User: The target is a helix-turn-helix DNA binding domain protein from an unclassified Caudoviricetes virus: MSKPRMFTGRILRAAMALTNVTQKELAHAGSISVSSVKIMCSHANSDMLFGKRGGQSHTDMLDFLESLGVVVGADRVIYTKGNPPRFDNVDYMSLADQIVDQYALGNKADAAHLMSGLSAEGSATVTTYLCERMKPHDVRRLFTIVSFL

The starting minibinder is: MSDEERDDREFERILERYRRLVREIEEAGGDPYEVRRRRYAAAERLSAALQRVARRARRRARRR

In silico complex, binder last:
Amino acid sequence: MSKPRMFTGRILRAAMALTNVTQKELAHAGSISVSSVKIMCSHANSDMLFGKRGGQSHTDMLDFLESLGVVVGADRVIYTKGNPPRFDNVDYMSLADQIVDQYALGNKADAAHLMSGLSAEGSATVTTYLCERMKPHDVRRLFTIVSFL
Amino acid sequence: MSDEERDDREFERILERYRRLVREIEEAGGDPYEVRRRRYAAAERLSAALQRVARRARRRARRR
Repeated sequence: MSKPRMFTGRILRAAMALTNVTQKELAHAGSISVSSVKIMCSHANSDMLFGKRGGQSHTDMLDFLESLGVVVGADRVIYTKGNPPRFDNVDYMSLADQIVDQYALGNKADAAHLMSGLSAEGSATVTTYLCERMKPHDVRRLFTIVSFL
Repeated sequence: MSDEERDDREFERILERYRRLVREIEEAGGDPYEVRRRRYAAAERLSAALQRVARRARRRARRR
């Protein structure tokens, strides 16, 4: 009997961000409602563990995400080589906009914290957006602040 | 020239190289998967180079 595939809401959100998968797409892949995906992705459920009983819906969702270049575990998401990231990932563009806004307001530590925890792919992608939106001097200063975290 | 100015100049050179590389990739075109792979590799190189400059600046800030 195979082990059930478990994940938290935090992990699901991270995997979706890395693959640029919408809640609708994920719901379709799992043959479940968009409301069900929205509940699992809710910040209130960030530490809720799903998938304990295992089900075809959860397996299908995770298989879909993994077909797009991640490995989803209970406590981490790993981006696998061989599937290049999408540069038009809306979540990373939104994150870059938040970083730029915080930096412009003078909240440089907050801007730096928004960058922490990104995978190598996420950091590379966000960096390209920052370089398009910020002056080179400011990007360099931001990276220096990040290096202290 | 100050260390900060030197770091800014180095970063501007890194950005200029990145932008040139992206232009070359887009102009060459070809298989969409290979174009995406090359663009990602360029972005990784940019990020790694910026992190290198940042780590150097951090080390200087701590030495006083």

Where do they meet?

Expert: Two binder helices lie against a mostly helical target surface, from Glu121 to Phe148, and a loop carrying Pro85 and Phe87. The binder has 64 residues, so higher numbers always belong to the target. Every structure and outcome here comes from computation, with nothing measured at the bench.

User: Say we engineer Asp8Ser, Leu50His and Ala57His into the binder. Asp8 hydrogen-bonds to target His137 and forms a salt bridge with Arg140, Leu50 rests on Phe143, and Ala57 grazes Thr144. Gain, loss, or no real change?

Expert: A large predicted loss, so the starting design remains the parent, the one we build on. This candidate has no reliable placement on the target. Losing a charge pair and making a hydrophobic contact polar could both hurt, but their effects can't be separated.

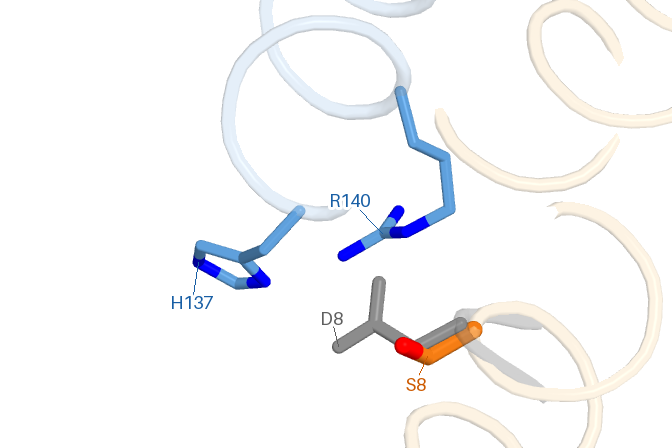
Asp8Ser is overlaid on the parent's pose near target His137 and Arg140, with the old side chain gray, the new one orange and target residues blue. In every panel, a dashed line is a polar contact in that particular model; some don't hold up in repeat predictions, and the text doesn't count them.

User: Val53, in the binder's second helix, touches target Arg140. I'm worried Val53Ala might wreck binding. Should I be?

Expert: Yes, to a degree: binding is predicted to worsen, and the parent stays. Ala53 makes no lasting contact, probably because a lone methyl group can't reach Arg140.

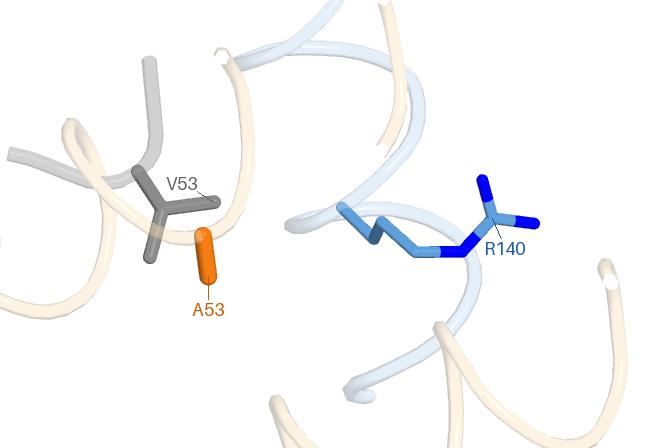
Val53Ala is shown with target Arg140.

User: Binder Arg58 lies against target Ser147 and Phe148 and hydrogen-bonds to the Ser147 backbone. Does Arg58Ala hold on as well as before?

Expert: No, it is expected to hold less well, so Arg58 stays. Ala58 still touches Phe148, but its side chain can't donate a hydrogen bond. Binder Arg62 takes up a bond to that backbone, apparently without making up the difference.

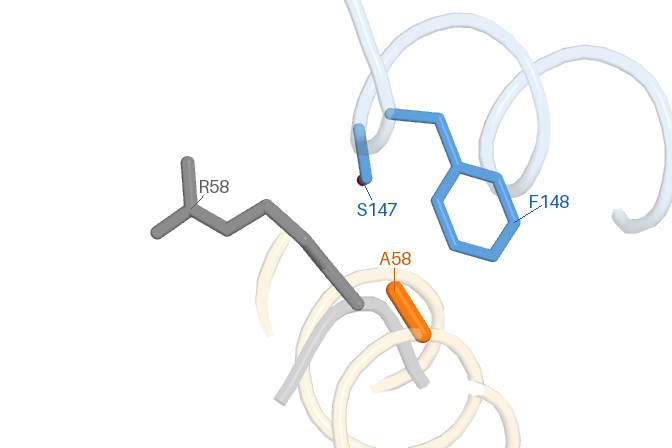
Arg58Ala is shown with target Ser147 and Phe148.

User: Phe11, in the binder's first helix, contacts target Pro136, Val139 and Arg140. Would Phe11Val be a gain, a loss, or neither?

Expert: A predicted gain, making this the new parent. Val11 keeps Pro136 and Arg140, while binder Leu46 gains target Thr128 and Cys131, and binder Asp31 pairs with Lys81. The smaller side chain may let the helices settle more closely.

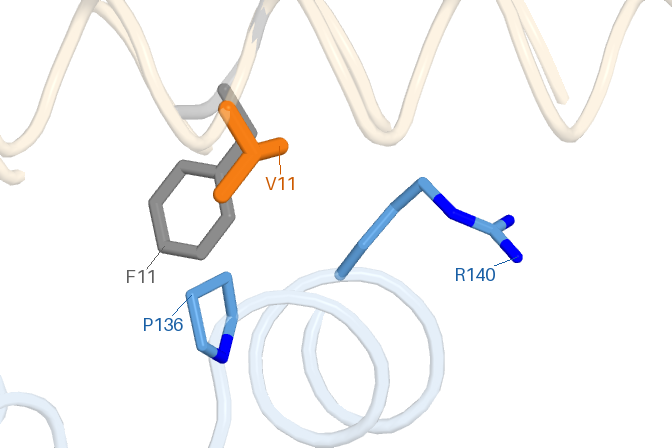
Phe11Val is shown with target Pro136 and Arg140, the old binder overlaid on the new pose.

User: Binder Ala54 sits against target Phe143. Should I worry about Ala54Gly?

Expert: No, predicted binding is about the same, and the parent is kept. The Gly54 backbone hydrogen-bonds to target Ser147, which may offset losing a methyl group and some helix stability.

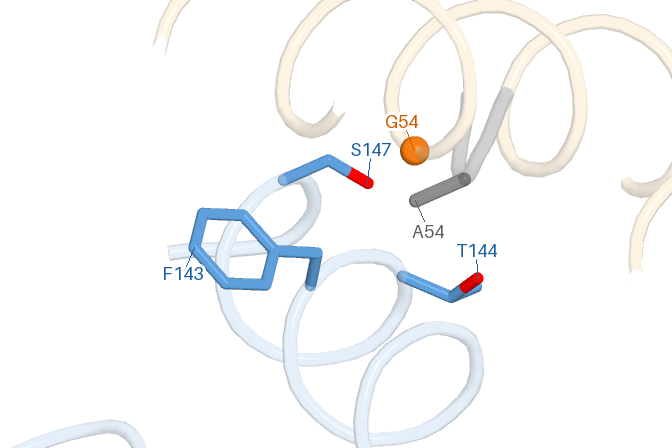
Ala54Gly is shown with target Phe143, Thr144 and Ser147.

User: With Ala54Leu at that same Phe143 contact, does the binder still hold as well?

Expert: No, it is predicted to hold far less well, so Ala54 stays. No dependable bound arrangement emerges. Since glycine is tolerated, the likely problem is too little room for leucine.

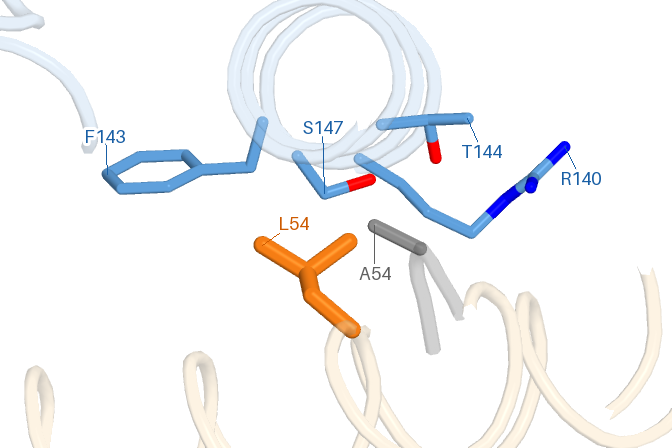
Ala54Leu is shown with target Arg140, Phe143, Thr144 and Ser147.

User: Say we make Leu15Ile, where the binder's first helix meets target Cys131 and Pro136. Gain, loss, or no real change?

Expert: A gain in modelled binding, and this candidate becomes the parent. Ile15 keeps both partners, binder Arg19 adds a hydrogen bond to the Cys131 backbone, and binder Asp7 regains contact with Arg140. Branching nearer the backbone may seat the helix more favorably.

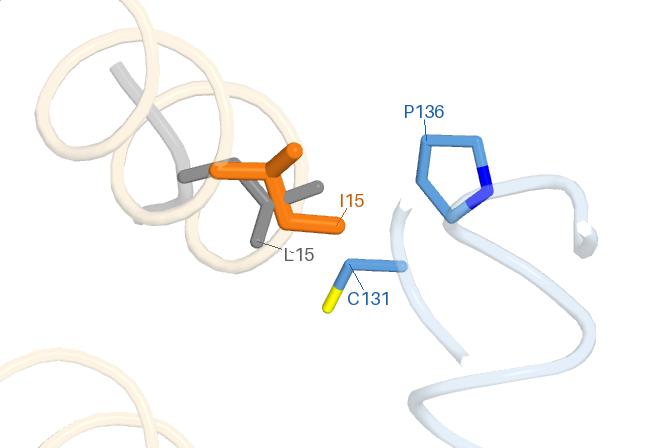
Leu15Ile is shown with target Cys131 and Pro136.

User: I'm uneasy about combining Glu12Val, Ala43Gln and Ala54Val. The old residues touch target Pro136, Ala124 and Phe143, respectively. Should I be?

Expert: Yes, predicted binding is much worse, and the parent stands. Val12 keeps Pro136, Gln43 adds Thr128 and Val54 adds Thr144, but the binder shifts and loses contacts with target Pro84, Pro85 and Val139. Enlarging two alanines may push it out of place, though no single substitution can be blamed.

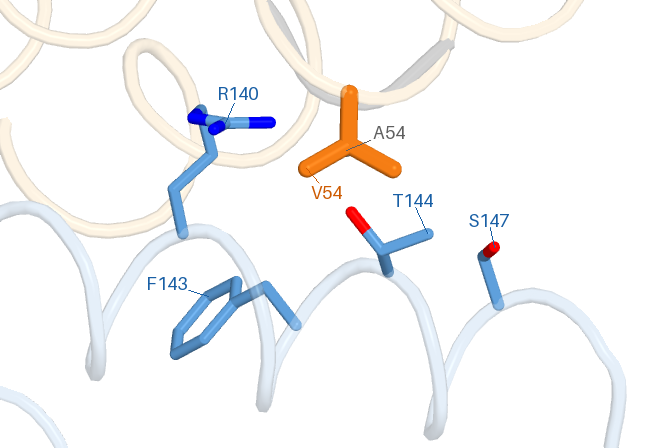
Ala54Val is shown with target Arg140, Phe143, Thr144 and Ser147, the old binder overlaid on the new pose.

User: Binder Glu4 only brushes target Arg140, Arg19 bonds to the Cys131 backbone, and Arg37 has no regular partner. Does a candidate with Glu4His, Arg19Gln and Arg37Tyr hold as well?

Expert: No, its computed hold is weaker, so it is dropped. His4 rests on Arg140, while Gln19 and Tyr37 make no consistent contact. The lost hydrogen bond is a plausible cause, but it isn't tested alone.

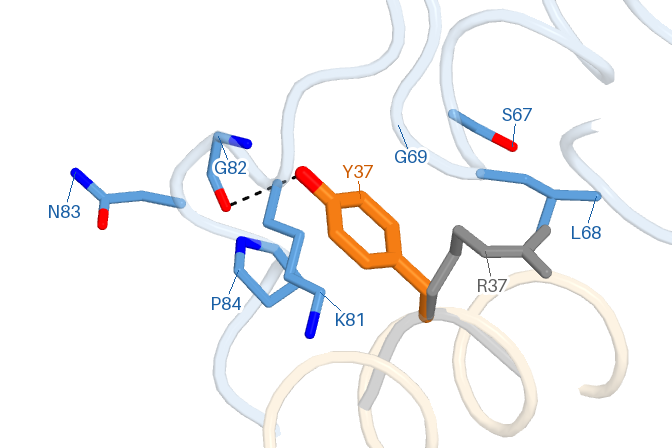
Arg37Tyr is shown near target Ser67 to Gly69 and Lys81 to Pro84, the old binder overlaid on the new pose.

User: Binder Leu50 nestles against target Val139 and Phe143. Does Leu50Met bring a gain, a loss, or no real change?

Expert: No real change is predicted, so Leu50 stays. Met50 keeps both contacts, suggesting that this patch accepts another hydrophobic side chain of similar size.

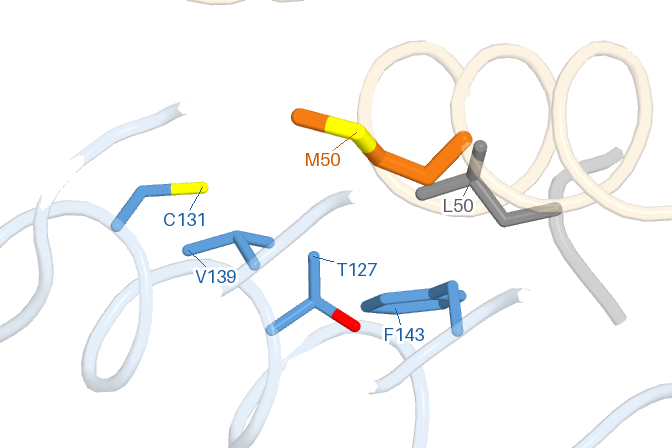
Leu50Met is shown with target Thr127, Cys131, Val139 and Phe143.

User: Might Asp7Val, Ala54Leu and Arg58Phe together wreck binding? Asp7 touches target Arg140, Ala54 touches Phe143, and Arg58 holds Ser147 and Phe148.

Expert: Yes, binding is predicted to fall sharply, and the parent is unchanged. Val7 and Leu54 keep their partners, while Phe58 retains Phe148 but loses Ser147 and the hydrogen bond. That fits the earlier single substitutions at 54 and 58, although each one's share here is unknown.

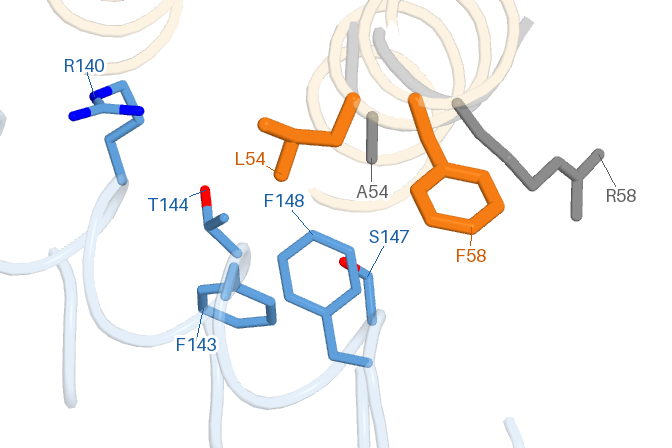
Ala54Leu and Arg58Phe are shown with target Arg140, Phe143, Thr144, Ser147 and Phe148, the old binder overlaid on the new pose.

User: Asp31, in the binder's loop, forms a salt bridge with target Lys81. Does Asp31Asn still hold on as well?

Expert: Yes, about as well in the prediction, though it isn't carried forward. Asn31 gives up the bridge and touches target His28. The charge pair probably contributes little, or the new contacts compensate.

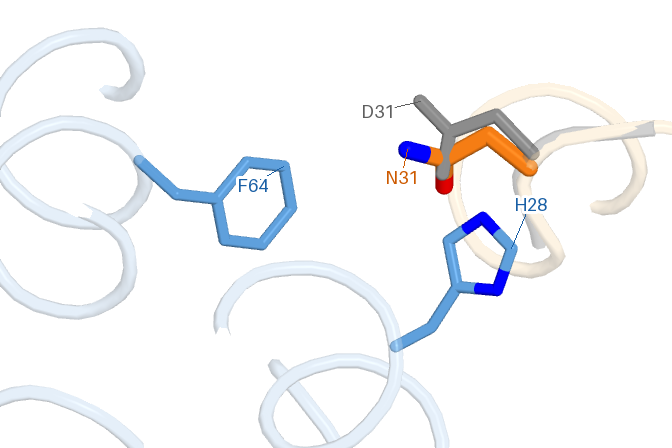
Asp31Asn is shown with target His28 and Phe64, the old binder overlaid on the new pose.

User: Say we combine Glu12Ala, Tyr40Met and Ser47His. Glu12 touches target Pro136, Tyr40 spans Pro85, Phe87 and Glu121, and Ser47 meets Thr127. Gain, loss, or neither?

Expert: A predicted gain, and all three enter the parent. Ala12 keeps Pro136, Met40 keeps only Glu121, and His47 reaches Ser123, Ala124, Thr127 and Phe143. Binder Val11 also picks up Val139. The histidine ring may fill space that serine leaves empty, but the credit belongs to the three together.

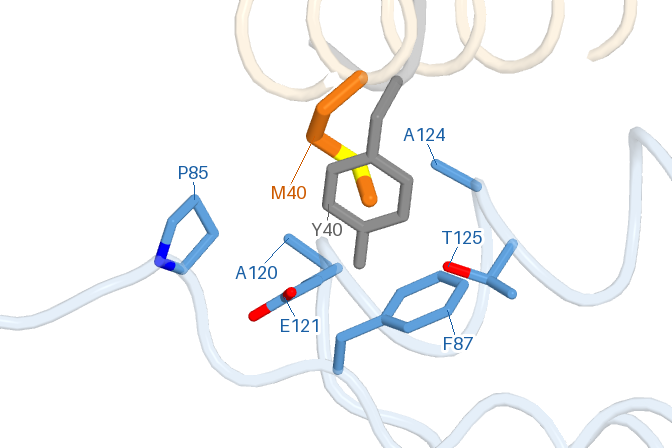
Tyr40Met is shown with target Pro85, Phe87, Ala120, Glu121, Ala124 and Thr125.

User: Should I worry about Tyr18Thr with Asp31Gln and Arg58Tyr? Tyr18 leans on target Thr128, Asp31 now has no stable partner, and Arg58 still holds Ser147 and Phe148.

Expert: Yes, modelled binding is far weaker, so none is kept. The binder shifts, Thr18 and Gln31 make no lasting contact, and Tyr58 touches only Phe148. Losing both the ring at 18 and the hydrogen bond at 58 may loosen both helices.

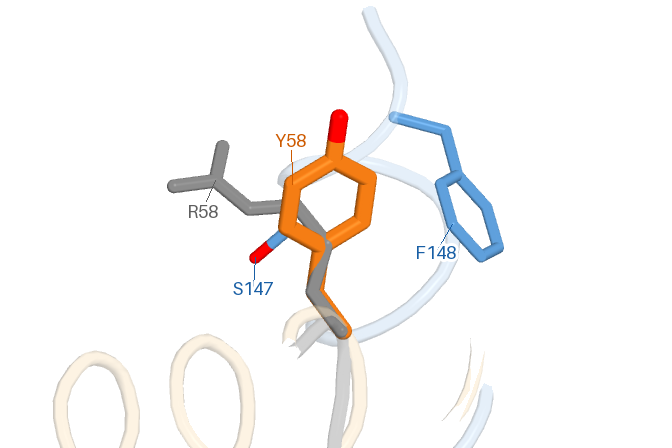
Arg58Tyr is shown with target Ser147 and Phe148, the old binder overlaid on the new pose.

User: Binder Glu4 now lies against target Arg140. Does Glu4Lys hold on as well as the parent?

Expert: Yes, it is expected to hold about as well, and the parent stays. Lys4 still touches Arg140 despite the reversed charge, so charge seems to matter little at this end of the helix.

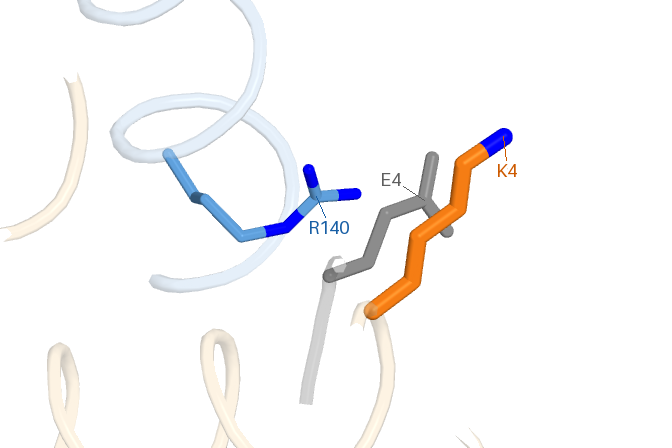
Glu4Lys is shown with target Arg140.

User: Suppose we introduce Asp8Asn, Ala54Glu and Ala61Glu. Asp8 bonds to target His137 and Arg140, Ala54 meets Phe143, and Ala61 skims Phe148. Gain, loss, or no real change?

Expert: A large computed loss, so the candidate is set aside. It finds no convincing position on the target. Asparagine can't form the salt bridge, and glutamate at 54 probably adds bulk and charge in a tight spot, but the causes aren't isolated.

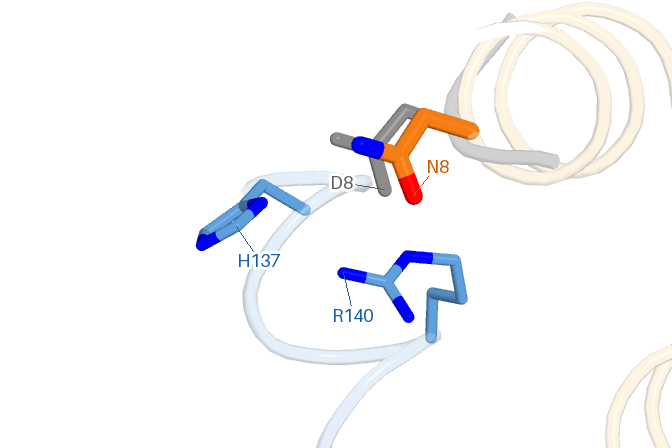
Asp8Asn is overlaid on the parent's pose near target His137 and Arg140.

User: Binder Asp7 also touches target Arg140. Is Asp7Ala a cause for concern?

Expert: No, it is predicted to leave binding much as it is, and the parent keeps Asp7. Ala7 maintains the contact, which suggests the carboxylate is dispensable here.

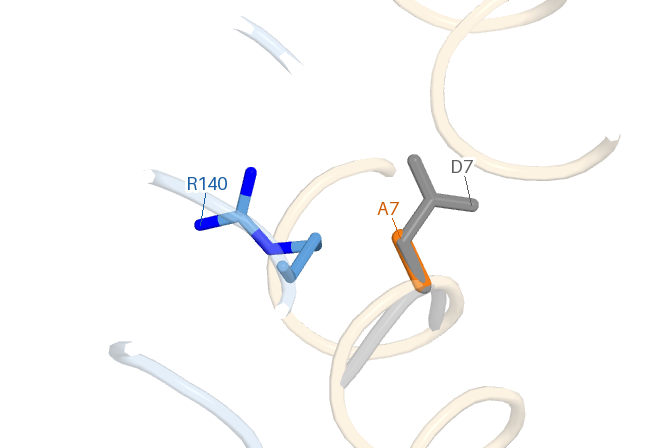
Asp7Ala is shown with target Arg140, the old binder overlaid on the new pose.

User: With Leu50Ile, where leucine meets target Val139 and Phe143, does the binder hold as well?

Expert: Yes, its predicted hold is about equal, so the parent stands. Ile50 keeps both partners, as methionine does, so hydrophobic character seems to count for more than exact shape.

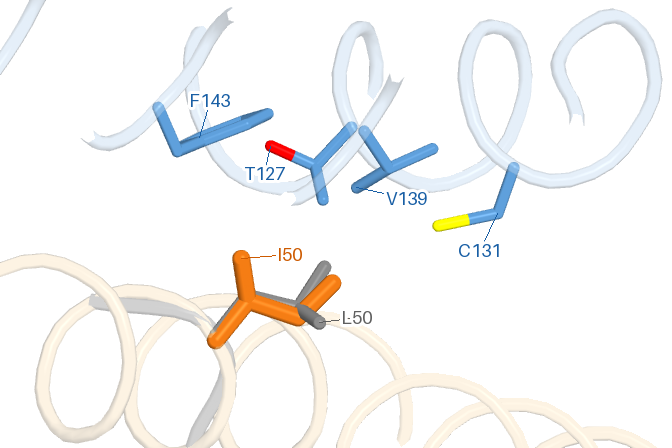
Leu50Ile is shown with target Thr127, Cys131, Val139 and Phe143.

User: Which design comes out best overall?

Expert: The one carrying Phe11Val, Glu12Ala, Leu15Ile, Tyr40Met and Ser47His. It is predicted to bind far better than the start, with a confidently modelled interface. Its sequence is: MSDEERDDREVARIIERYRRLVREIEEAGGDPYEVRRRRMAAAERLHAALQRVARRARRRARRR

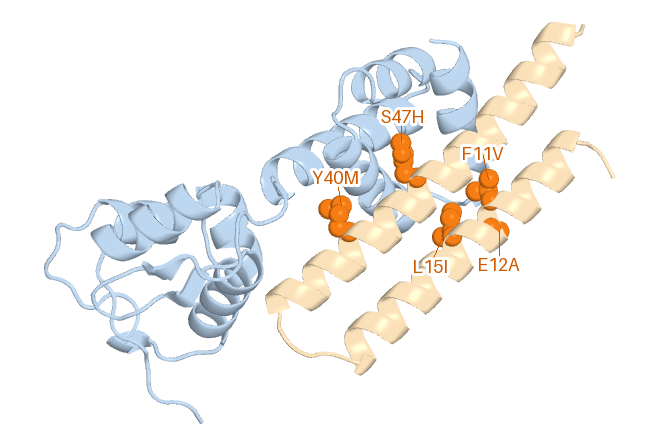
The whole final complex is shown with the target pale blue, the binder pale orange and side chains that differ from the start as orange spheres.

User: What does this target want from a binder?

Expert: On the binder's first helix, the predictions favor compact, branched hydrophobic residues, Val11 and Ile15, against target Cys131, Pro136 and Val139. They also favor keeping binder Asp8 paired with His137 and Arg140, Tyr18 on Thr128, and Arg19 bonded to the Cys131 backbone, though that evidence comes only from combined substitutions.

On the second helix, they favor a medium-sized hydrophobic residue at 50 against target Val139 and Phe143, valine over alanine at 53, and alanine or glycine at 54. Arg58 is preferred, probably for its hydrogen bond to the Ser147 backbone. Met40 and His47 are favored as a group with Ala12.

The acidic groups at binder positions 4, 7 and 31 each look optional. The changes to avoid, on these predictions, are adding bulk at 54, replacing Arg58, trimming Val53 and, less certainly, removing the charge at 8.